# Mutations at a nanobody interface with ribosomal protein bS16

A glutamine on one strand of the target lay in the middle of the modelled binding site, a polar side chain among several hydrophobic ones. The target was small ribosomal subunit protein bS16 from an Elusimicrobiota bacterium, possibly represented here by a single domain, and the binder was a 124-residue nanobody. All structures and binding effects below were computed and should not be taken as experimental results.

Target sequence: MAVIIRLQRVGKKNRPMFRIVAIEKSAAAKGKPIEILGIYDPIKKIGQLNFEKYESWIKNGAMVSDTMKSLYKRLLKNKNVEKEIISAISPSSLSNTNPSHTNNKEEVK

Starting nanobody: QVQLQESGGGLEQAGDSLRLSCAASGLTSSTYAAGWFRQAPGKEREFVAYINLEIGVAYYTNSVKGRFTISRDNAKNTVYLQMNSLKPEDTAVYYCARTNYMGIALKEEDYDYWGQGTQVTVSS

Predicted complex (target, then binder):
């Protein structure tokens, strides 16, 4: 049984979202995934991946689509959730030249 | 209509553990994430934990990292908050919430459905 990890489009017509799925290679495009591994928001250009499960599928011989290979490299680079959390809580550009200011201790809240 | 009911709150001593539960009814296939928030007396409600219900990835506010664990049981439509090494500053009303938003939801405004809250009190 051959398994591929690829993107599967979901969401509404005006709000596309993608699931990252492990699915039988022979399954139809809308086929039921074996496992959902992540999500990707193409509008906000942020995503979530369960890296442990993804790497487990790779160890077990799963193939990976070209689109997912590119996305994985980006998600791995941005694996640090603190970066995304800071962006979500404080959307303005962060000018962080001297981090000794009181406002750089956001975890105190 | 989705309804959320928290349970498991109570009075604990510092260092103890407590597990909160949040059962969802009124079934919706469009809730993608769940979270826990808390409100101490005289303070604004603050984010505690988030979990993506499809993939199981979780995020935590810094003050609870390593002590609290959010989890889900999708078959029971239930989300849990395991709270270990409790501190007096964890004293608050804890609210569970769910959202139709597929992305990372860390703010109150990201959540569509809320429970009534359950009191957690931690004495020194």
């Amino acid at each position: 049984m051959a398994v591929i990890i690829r993107l599967q489009r979901v969401g509404k017509k005006n709000r596309p979202m993608f699931r990252i799925v492990a699915i039988e290679k022979s399954a139809a495009a809308k086929g039921k995934p074996i496992e959902i591994l992540g999500i990707y928001d193409p509008i906000k250009k942020i995503g979530q991946l369960n890296f442990e499960k993804y790497e487990s599928w790779i160890k077990n011989g799963a193939m990976v689509s070209d689109t997912m290979k590119s996305l994985y490299k980006r998600l791995l680079k941005n694996k640090n959730v603190e970066k995304e959390i800071i962006s979500a809580i404080s959307p303005s550009s962060l000018s962080n030249t001297n981090p000794s200011h009181t406002n750089n201790k956001e975890e105190v809240k | 209509q989705v309804q959320l009911q928290e349970s498991g709150g109570g009075l604990e001593q510092a260092g103890d553990s407590l597990r909160l539960s949040c059962a969802a009814s009124g079934l919706t296939s469009s809730t993608y994430a769940a979270g826990w928030f808390r409100q101490a007396p005289g303070k604004e409600r603050e984010f505690v934990a988030y979990i993506n219900l499809e993939i199981g990835v979780a995020y935590y506010t810094n003050s609870v990292k390593g002590r609290f664990t959010i989890s889900r049981d999708n078959a029971k439509n239930t989300v849990y908050l395991q709270m270990n090494s409790l501190k007096p500053e964890d004293t608050a009303v804890y609210y569970c919430a769910r959202t139709n938003y597929m992305g990372i939801a860390l703010k109150e405004e990201d959540y569509d459905y809320w429970g009534q809250g359950t009191q957690v009190t931690v004495s020194s």

Residues were numbered sequentially along each chain, without an antibody numbering scheme. The central glutamine, target Gln48, initially formed hydrogen bonds with Tyr50, Asn52 and Tyr59 in the binder's CDR2 loop. The binder's CDR3 loop reached target Val10 and Met17 on the strands, and Ile85 and Ile89 on a helix. A script chose the mutations, and each design was compared with the template from which it was made, meaning the best design up to that point.

## Gly56Glu + Tyr59Arg

According to the model, Gly56Glu + Tyr59Arg likely enhanced binding greatly. In CDR2, Arg59 traded the tyrosine's hydrogen bond to target Gln48 for a salt bridge with target Glu82, while Glu56 brushed target Asn50 and Lys53, where glycine had made no steady contact. The pose shifted, bringing binder framework residues Glu46 and Phe47 against target Pro91 and Ile89. Complementary charges plausibly helped, although neither mutation was tested alone. This design became the template.

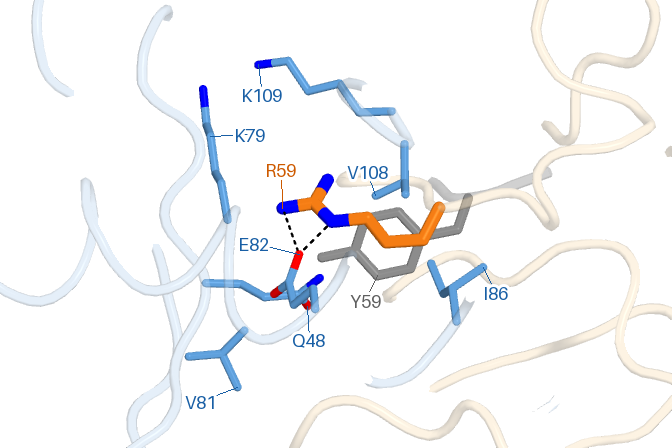
Tyr59Arg, with the old side chain in gray, the new one in orange and target residues, including Gln48, Glu82 and Ile86, in blue. Dashes in these pictures mark polar contacts in a single prediction; some don't hold up in repeat predictions, and the text doesn't count them.

## Glu56Leu

Predicted engagement of the target by the Glu56Leu variant waned. Leucine lost the glutamate's light contacts with target Asn50 and Lys53, and in the shifted pose binder Glu46 no longer packed against target Pro91. A hydrophobic side chain may have been a poor match for this polar edge of the site. The template was retained.

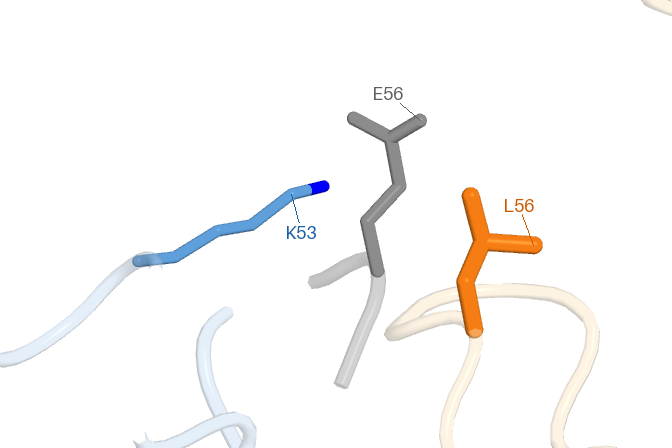
Glu56Leu, shown with target Lys53.

## Ile55Arg + Met102Phe

After Ile55Arg + Met102Phe, the binder showed a large predicted loss in affinity relative to the template. Ile55 of CDR2 had nestled against target Ile36, Leu37, Gly38 and Gln48, while Met102 of CDR3 had covered target Val10, Met17, Arg19 and Ile39. The variant could not be placed reliably, so its contacts were unknown. Putting a charge into a largely nonpolar patch was one possible cause.

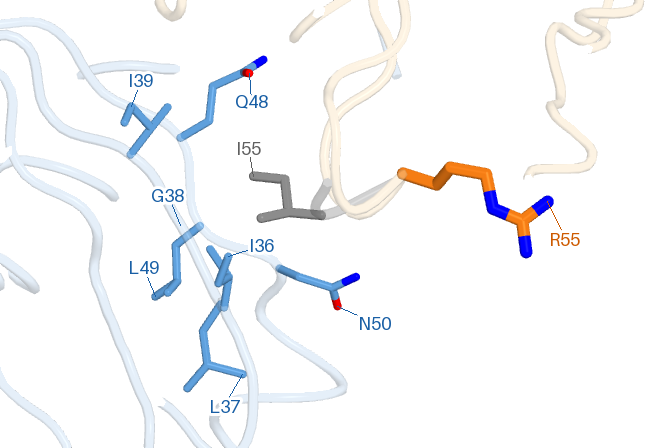
Ile55Arg, with the variant superimposed on the template's pose beside target Ile36, Leu37, Gly38 and Gln48.

## Arg59Phe + Ile104Tyr

The model indicated that Arg59Phe + Ile104Tyr likely diminished binding severely. Phe59 could not form the salt bridge with target Glu82 and only grazed target Asn96. In CDR3, Tyr104 kept the isoleucine's contacts with target Gln48 and Glu82 but lost target Ile46. The pose moved, and new hydrogen bonds from binder Asn52 and Met102 to target Gln48 apparently did not compensate.

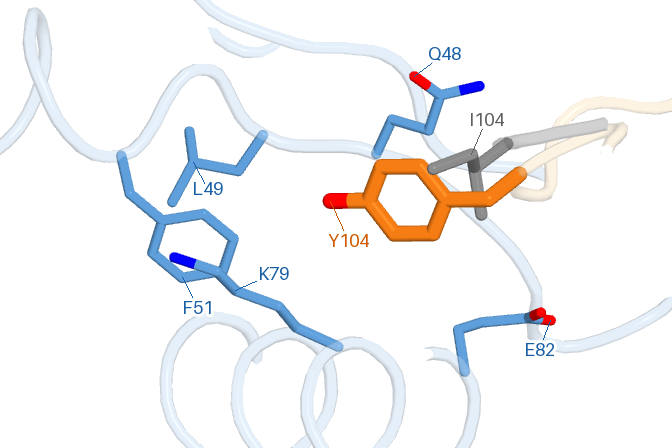
Ile104Tyr near target Gln48 and Glu82, with the old binder superimposed on the new pose.

## Ile55Thr + Gly103Pro

Modelled engagement by the Ile55Thr + Gly103Pro variant fell sharply, and no dependable pose emerged. Threonine offered less nonpolar surface for target Ile36 and Leu37. Proline may have constrained CDR3 at a point where glycine had only skimmed target Met17 and Ile39. Either mutation could have been responsible.

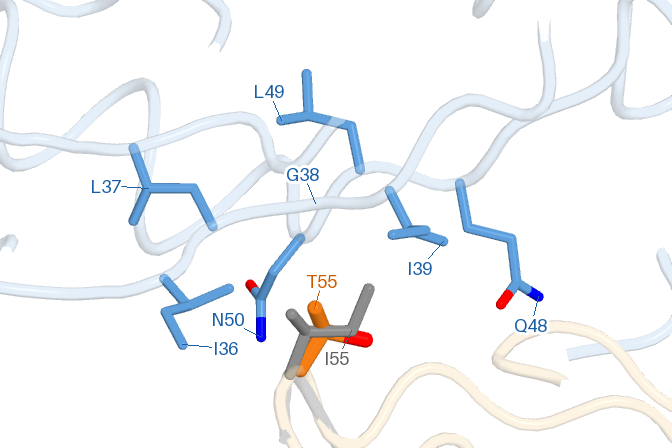
Ile55Thr, with the variant overlaid on the template's pose next to target Ile36, Leu37, Gly38 and Gln48.

## Arg59Ile + Tyr101Asn

After Arg59Ile + Tyr101Asn, predicted affinity was far below that of the template. Ile59 packed against target Glu82 and Ile86 but had no charge to pair with the glutamate. In CDR3, Asn101 made no steady contact, whereas tyrosine had rested on target Met17 and hydrogen-bonded to target Asp41. The pose shifted, and binder Tyr50 also lost its hold on target Gln48.

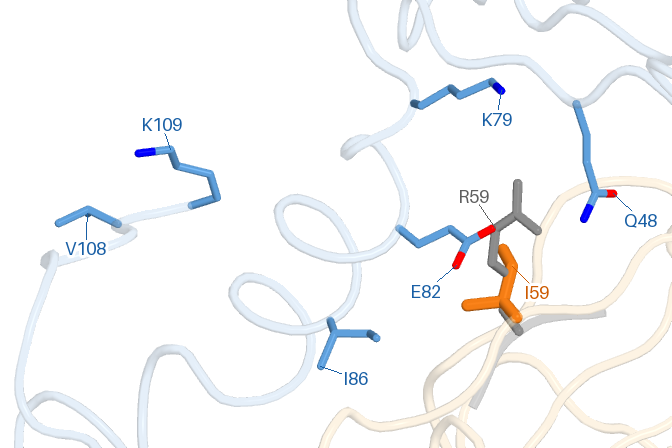
Arg59Ile, shown with target Gln48, Glu82 and Ile86.

## Met102Phe + Gly103Ile

By the model's account, Met102Phe + Gly103Ile likely weakened binding greatly. Phe102 kept contact with target Val10, Arg19 and Ile39, while Ile103 took over the packing against target Met17. The pose shifted, and binder Tyr101 lost its hydrogen bond to target Asp41. A rigid ring next to a β-branched residue may have been hard to accommodate in this loop.

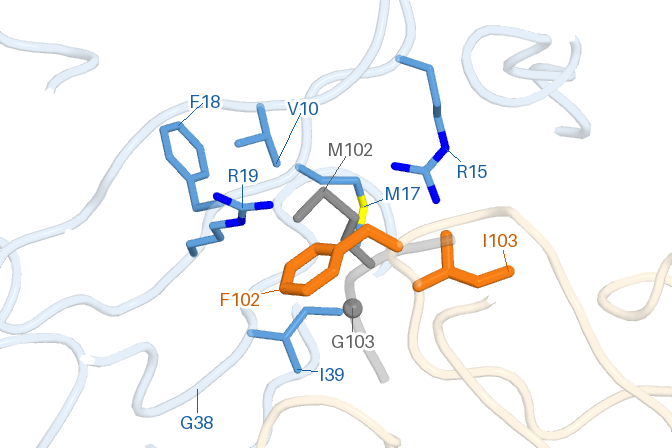
Met102Phe + Gly103Ile, shown with target Val10, Met17, Arg19 and Ile39.

## Tyr101Leu

Computed engagement by the Tyr101Leu variant declined. Leucine made no steady contact, giving up both the packing against target Met17 and the hydrogen bond to target Asp41. As a single mutation, it suggested that the tyrosine's reach, its hydroxyl or both contributed in this template.

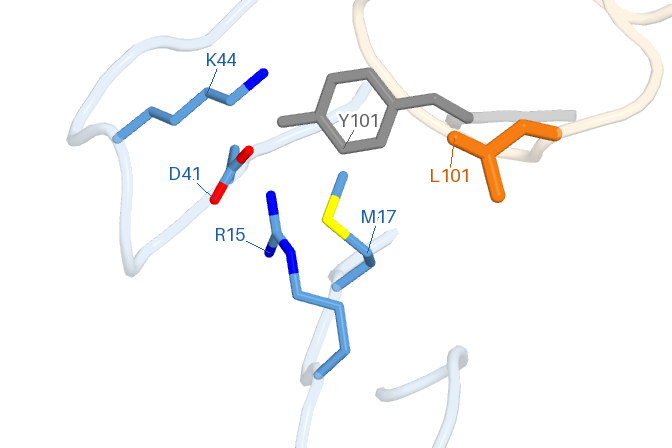
Tyr101Leu, shown with target Met17, Asp41 and Lys44.

## Ile104Leu

After Ile104Leu, the binder showed a predicted gain in affinity over the template. Both side chains packed against target Ile46, Gln48 and Glu82, so the contacts did not explain the difference. Leucine branches one carbon farther from the backbone and may have fitted the same space more easily. This design became the template.

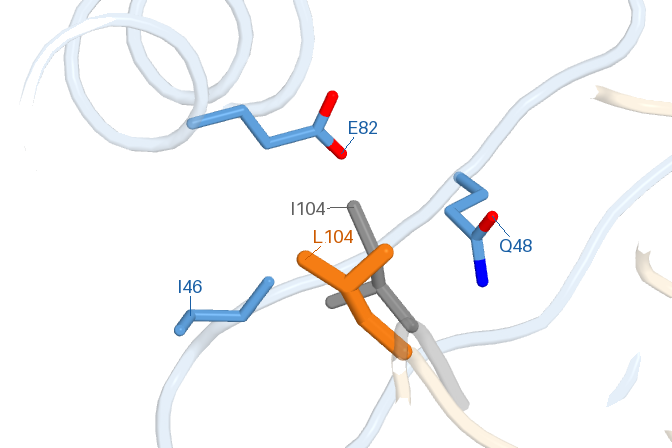
Ile104Leu, shown with target Ile46, Gln48 and Glu82.

## Tyr101Trp + Gly103Trp

The model suggested that Tyr101Trp + Gly103Trp likely reduced binding substantially. Trp101 left target Met17, Asp41 and Lys44 for target Asn104 and Lys105. Trp103 spread across the target from Met17 and Ile39 to Ile46 and Gly47, but in the altered pose binder Leu104 lost its packing against target Ile46 and Gln48. The added bulk may have displaced useful contacts.

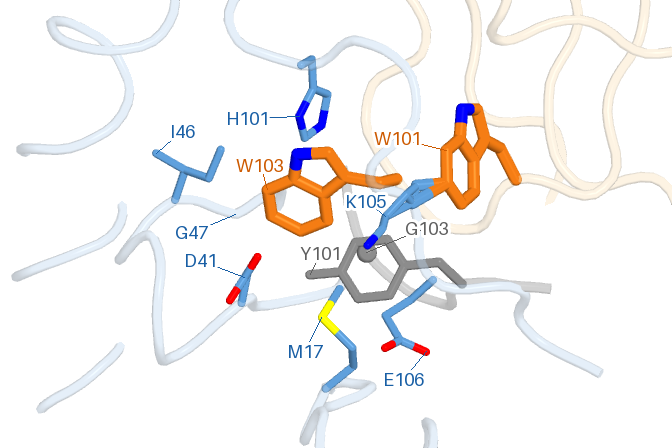
Tyr101Trp + Gly103Trp, shown with target Met17, Asp41, Ile46, Gly47 and Lys105.

## Ile55Leu + Leu104Gly

Predicted engagement by the Ile55Leu + Leu104Gly variant dropped steeply, and its pose was too uncertain to interpret. Glycine removed the side chain that had lain against target Ile46, Gln48 and Glu82, while leucine changed the shape presented to target Ile36 and Leu37. Every replacement of binder Ile55 had given an uncertain pose, but always alongside a second mutation.

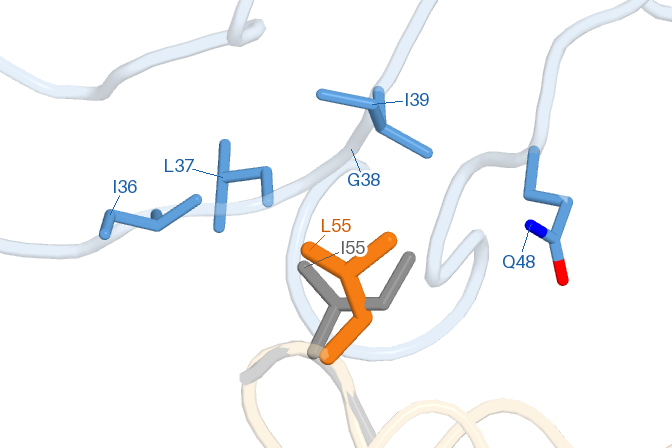
Ile55Leu, with the variant placed on the template's pose beside target Ile36, Leu37, Gly38 and Gln48.

## Leu104His

After Leu104His, the binder showed a large loss in modelled affinity. Histidine still packed against target Ile46 and Gln48, and it added hydrogen bonds to target Glu82 and the backbone of target Gly47. Binder Tyr101, however, came away from target Met17. The new bonds may not have repaid the cost of taking a polar ring out of water, at a position that seemed to prefer aliphatic side chains.

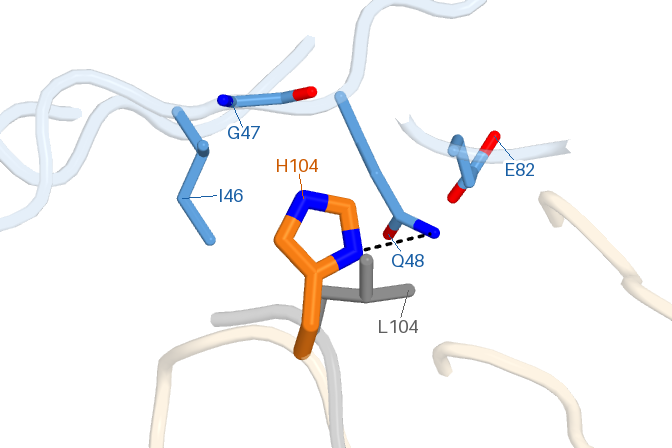
Leu104His, shown with target Ile46, Gly47, Gln48 and Glu82.

## Leu106Ala

According to the model, Leu106Ala likely diminished binding markedly. This CDR3 leucine had packed against Ile85 on the target helix, whereas alanine touched target Ile89 instead. The pose shifted, binder Phe47 slid from target Ile89 to Ile86, and binder Thr61 lost a hydrogen bond to target Ser90. A methyl group was probably too small to hold this hydrophobic face in register.

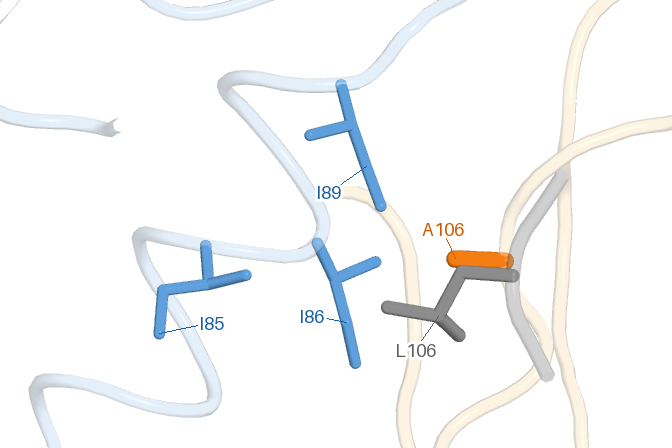
Leu106Ala, shown with target Ile85, Ile86 and Ile89.

## Glu54Gln + Glu56Gly

Predicted engagement by the Glu54Gln + Glu56Gly variant persisted essentially unchanged. In CDR2, Gln54 gave up the salt bridge with target Arg19 and kept only a glancing contact, while Gly56 no longer reached target Asn50 or Lys53. Neither acidic residue therefore appeared essential, perhaps because water competed for these polar partners. The template was retained.

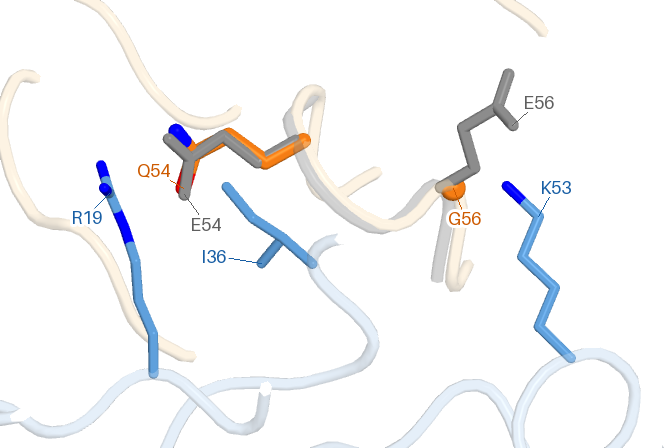
Glu54Gln + Glu56Gly, shown with target Arg19, Ile36 and Lys53.

## Asn52Gln + Gly103Leu

After Asn52Gln + Gly103Leu, the binder showed a gain in computed affinity over the template. The longer Gln52 packed against target Ile39, which asparagine had only brushed. Leu103 settled against target Met17, Ile39, Ile46, Gly47 and Gln48, where glycine had made little contact. The pose shifted, bringing binder Leu106 onto target Ile89 and drawing binder Tyr101 away from target Met17 and Asp41. Better nonpolar packing plausibly outweighed that loss, although the mutations were not separated. This design became the template.

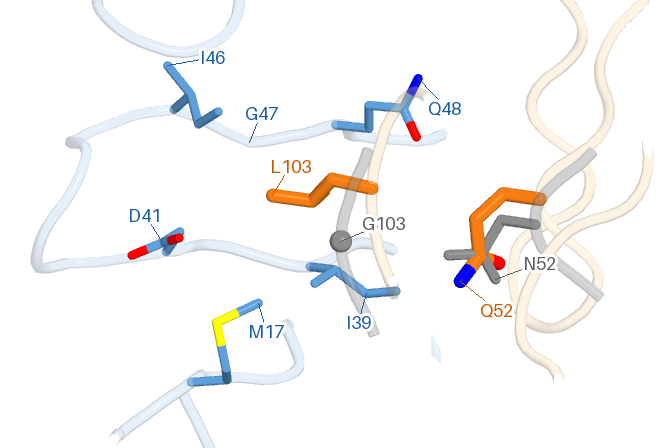
Asn52Gln + Gly103Leu, shown with target Met17, Ile39, Ile46, Gly47 and Gln48.

## Leu106Tyr

The model indicated that Leu106Tyr likely weakened binding. Tyrosine kept the leucine's contacts with target Ile85 and Ile86 and formed hydrogen bonds with target Gln48 and Glu82, but it lost target Ile89. Because binder Phe47 and Leu104 also gained packing, the contacts did not readily explain the decline. Leucine may simply have matched the helix surface better.

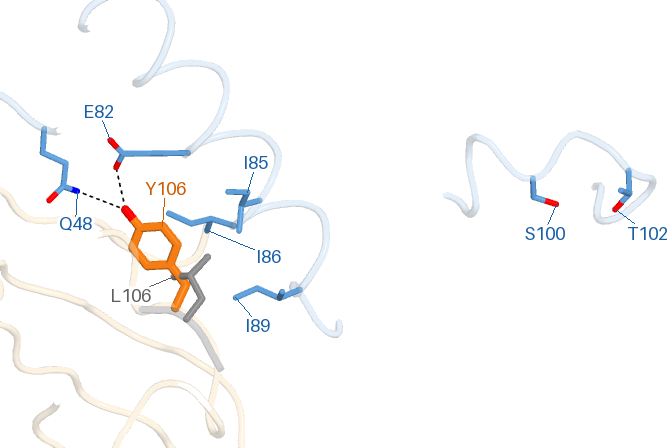
Leu106Tyr, shown with target Gln48, Glu82, Ile85, Ile86 and Ile89.

## Val57Ser + Arg59His

Modelled engagement by the Val57Ser + Arg59His variant waned greatly. In CDR2, Ser57 lost the valine's packing against target Asn50 and only grazed target Gln48. His59 still reached target Glu82 and Ile86, but a hydrogen bond replaced the salt bridge. Histidine is mostly uncharged at neutral pH, so lost charge pairing may have added to the lost packing.

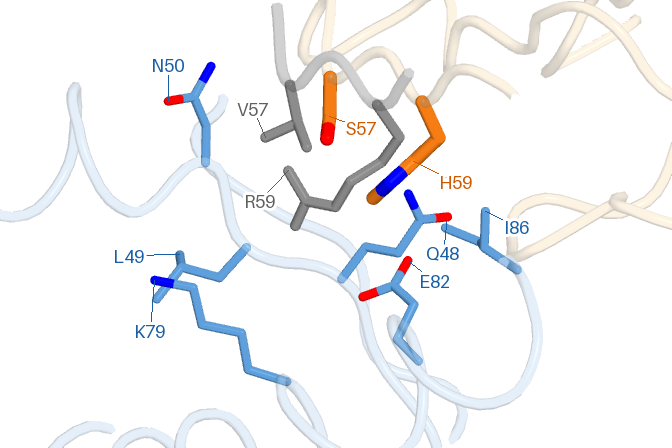
Val57Ser + Arg59His, shown with target Gln48, Asn50, Glu82 and Ile86.

## Lys107His

After Lys107His, predicted affinity was about level with that of the template. This CDR3 lysine had no steady target contact in the template, and histidine only skimmed target Ile89, consistent with a peripheral position. Binder Thr61 lost its hydrogen bond to target Ser90 at no apparent cost. The template was retained.

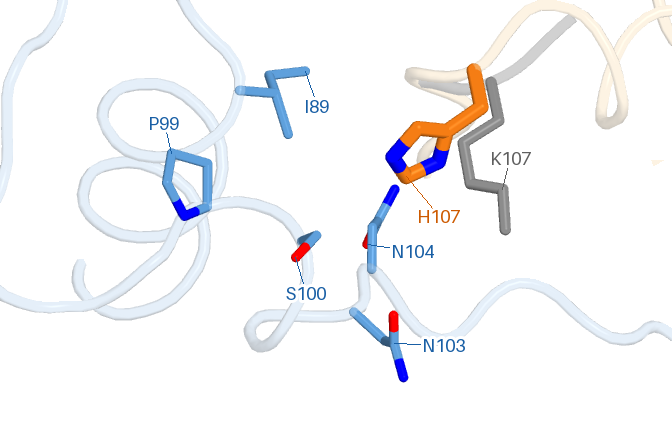
Lys107His, shown with target Ile89, Pro99 and Ser100.

## The final design

The best design carried Asn52Gln, Gly56Glu, Tyr59Arg, Gly103Leu and Ile104Leu. It was predicted to bind far better than the starting nanobody, and its interface was modelled with confidence.

Final nanobody: QVQLQESGGGLEQAGDSLRLSCAASGLTSSTYAAGWFRQAPGKEREFVAYIQLEIEVARYTNSVKGRFTISRDNAKNTVYLQMNSLKPEDTAVYYCARTNYMLLALKEEDYDYWGQGTQVTVSS

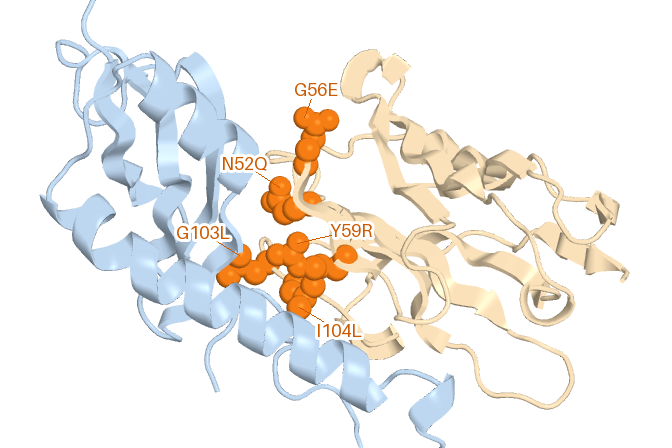
The final complex, with the target in pale blue, the binder in pale orange and side chains that differ from the start as orange spheres.

## What the predictions favored

The predictions favored medium-sized aliphatic side chains in CDR3. Binder Leu103 covered the target strands around Met17, Ile39 and Ile46, Leu104 lay against target Glu82, and Leu106 met target Ile85, Ile86 and Ile89. Single mutations supported leucine at positions 104 and 106, whereas the evidence for Leu103 came paired with Gln52. Tyrosine was preferred at binder position 101, although its partners changed with the pose, and no design that replaced Met102 fared well.

In CDR2, the predictions favored Arg59 opposite target Glu82 and Ile55 against target Ile36, Leu37 and Gly38, though neither was tested in isolation. Binder Tyr50 supplied the hydrogen bond to the central Gln48 of the target, while framework residues Glu46, Phe47, Thr61 and Asn62 lined the target from Ser87 to Pro91. Binder Glu54 and Glu56 ended in salt bridges with target Arg19 and Lys53, but the pair had appeared dispensable in an earlier template, and position 107 tolerated histidine.

The changes to avoid were truncating Leu106, placing leucine at position 56 or 101, and exchanging leucine at 104 or 106 for a polar ring. At those last two positions, added hydrogen bonds came with weaker predicted binding, suggesting that this surface rewarded well-fitted nonpolar packing more.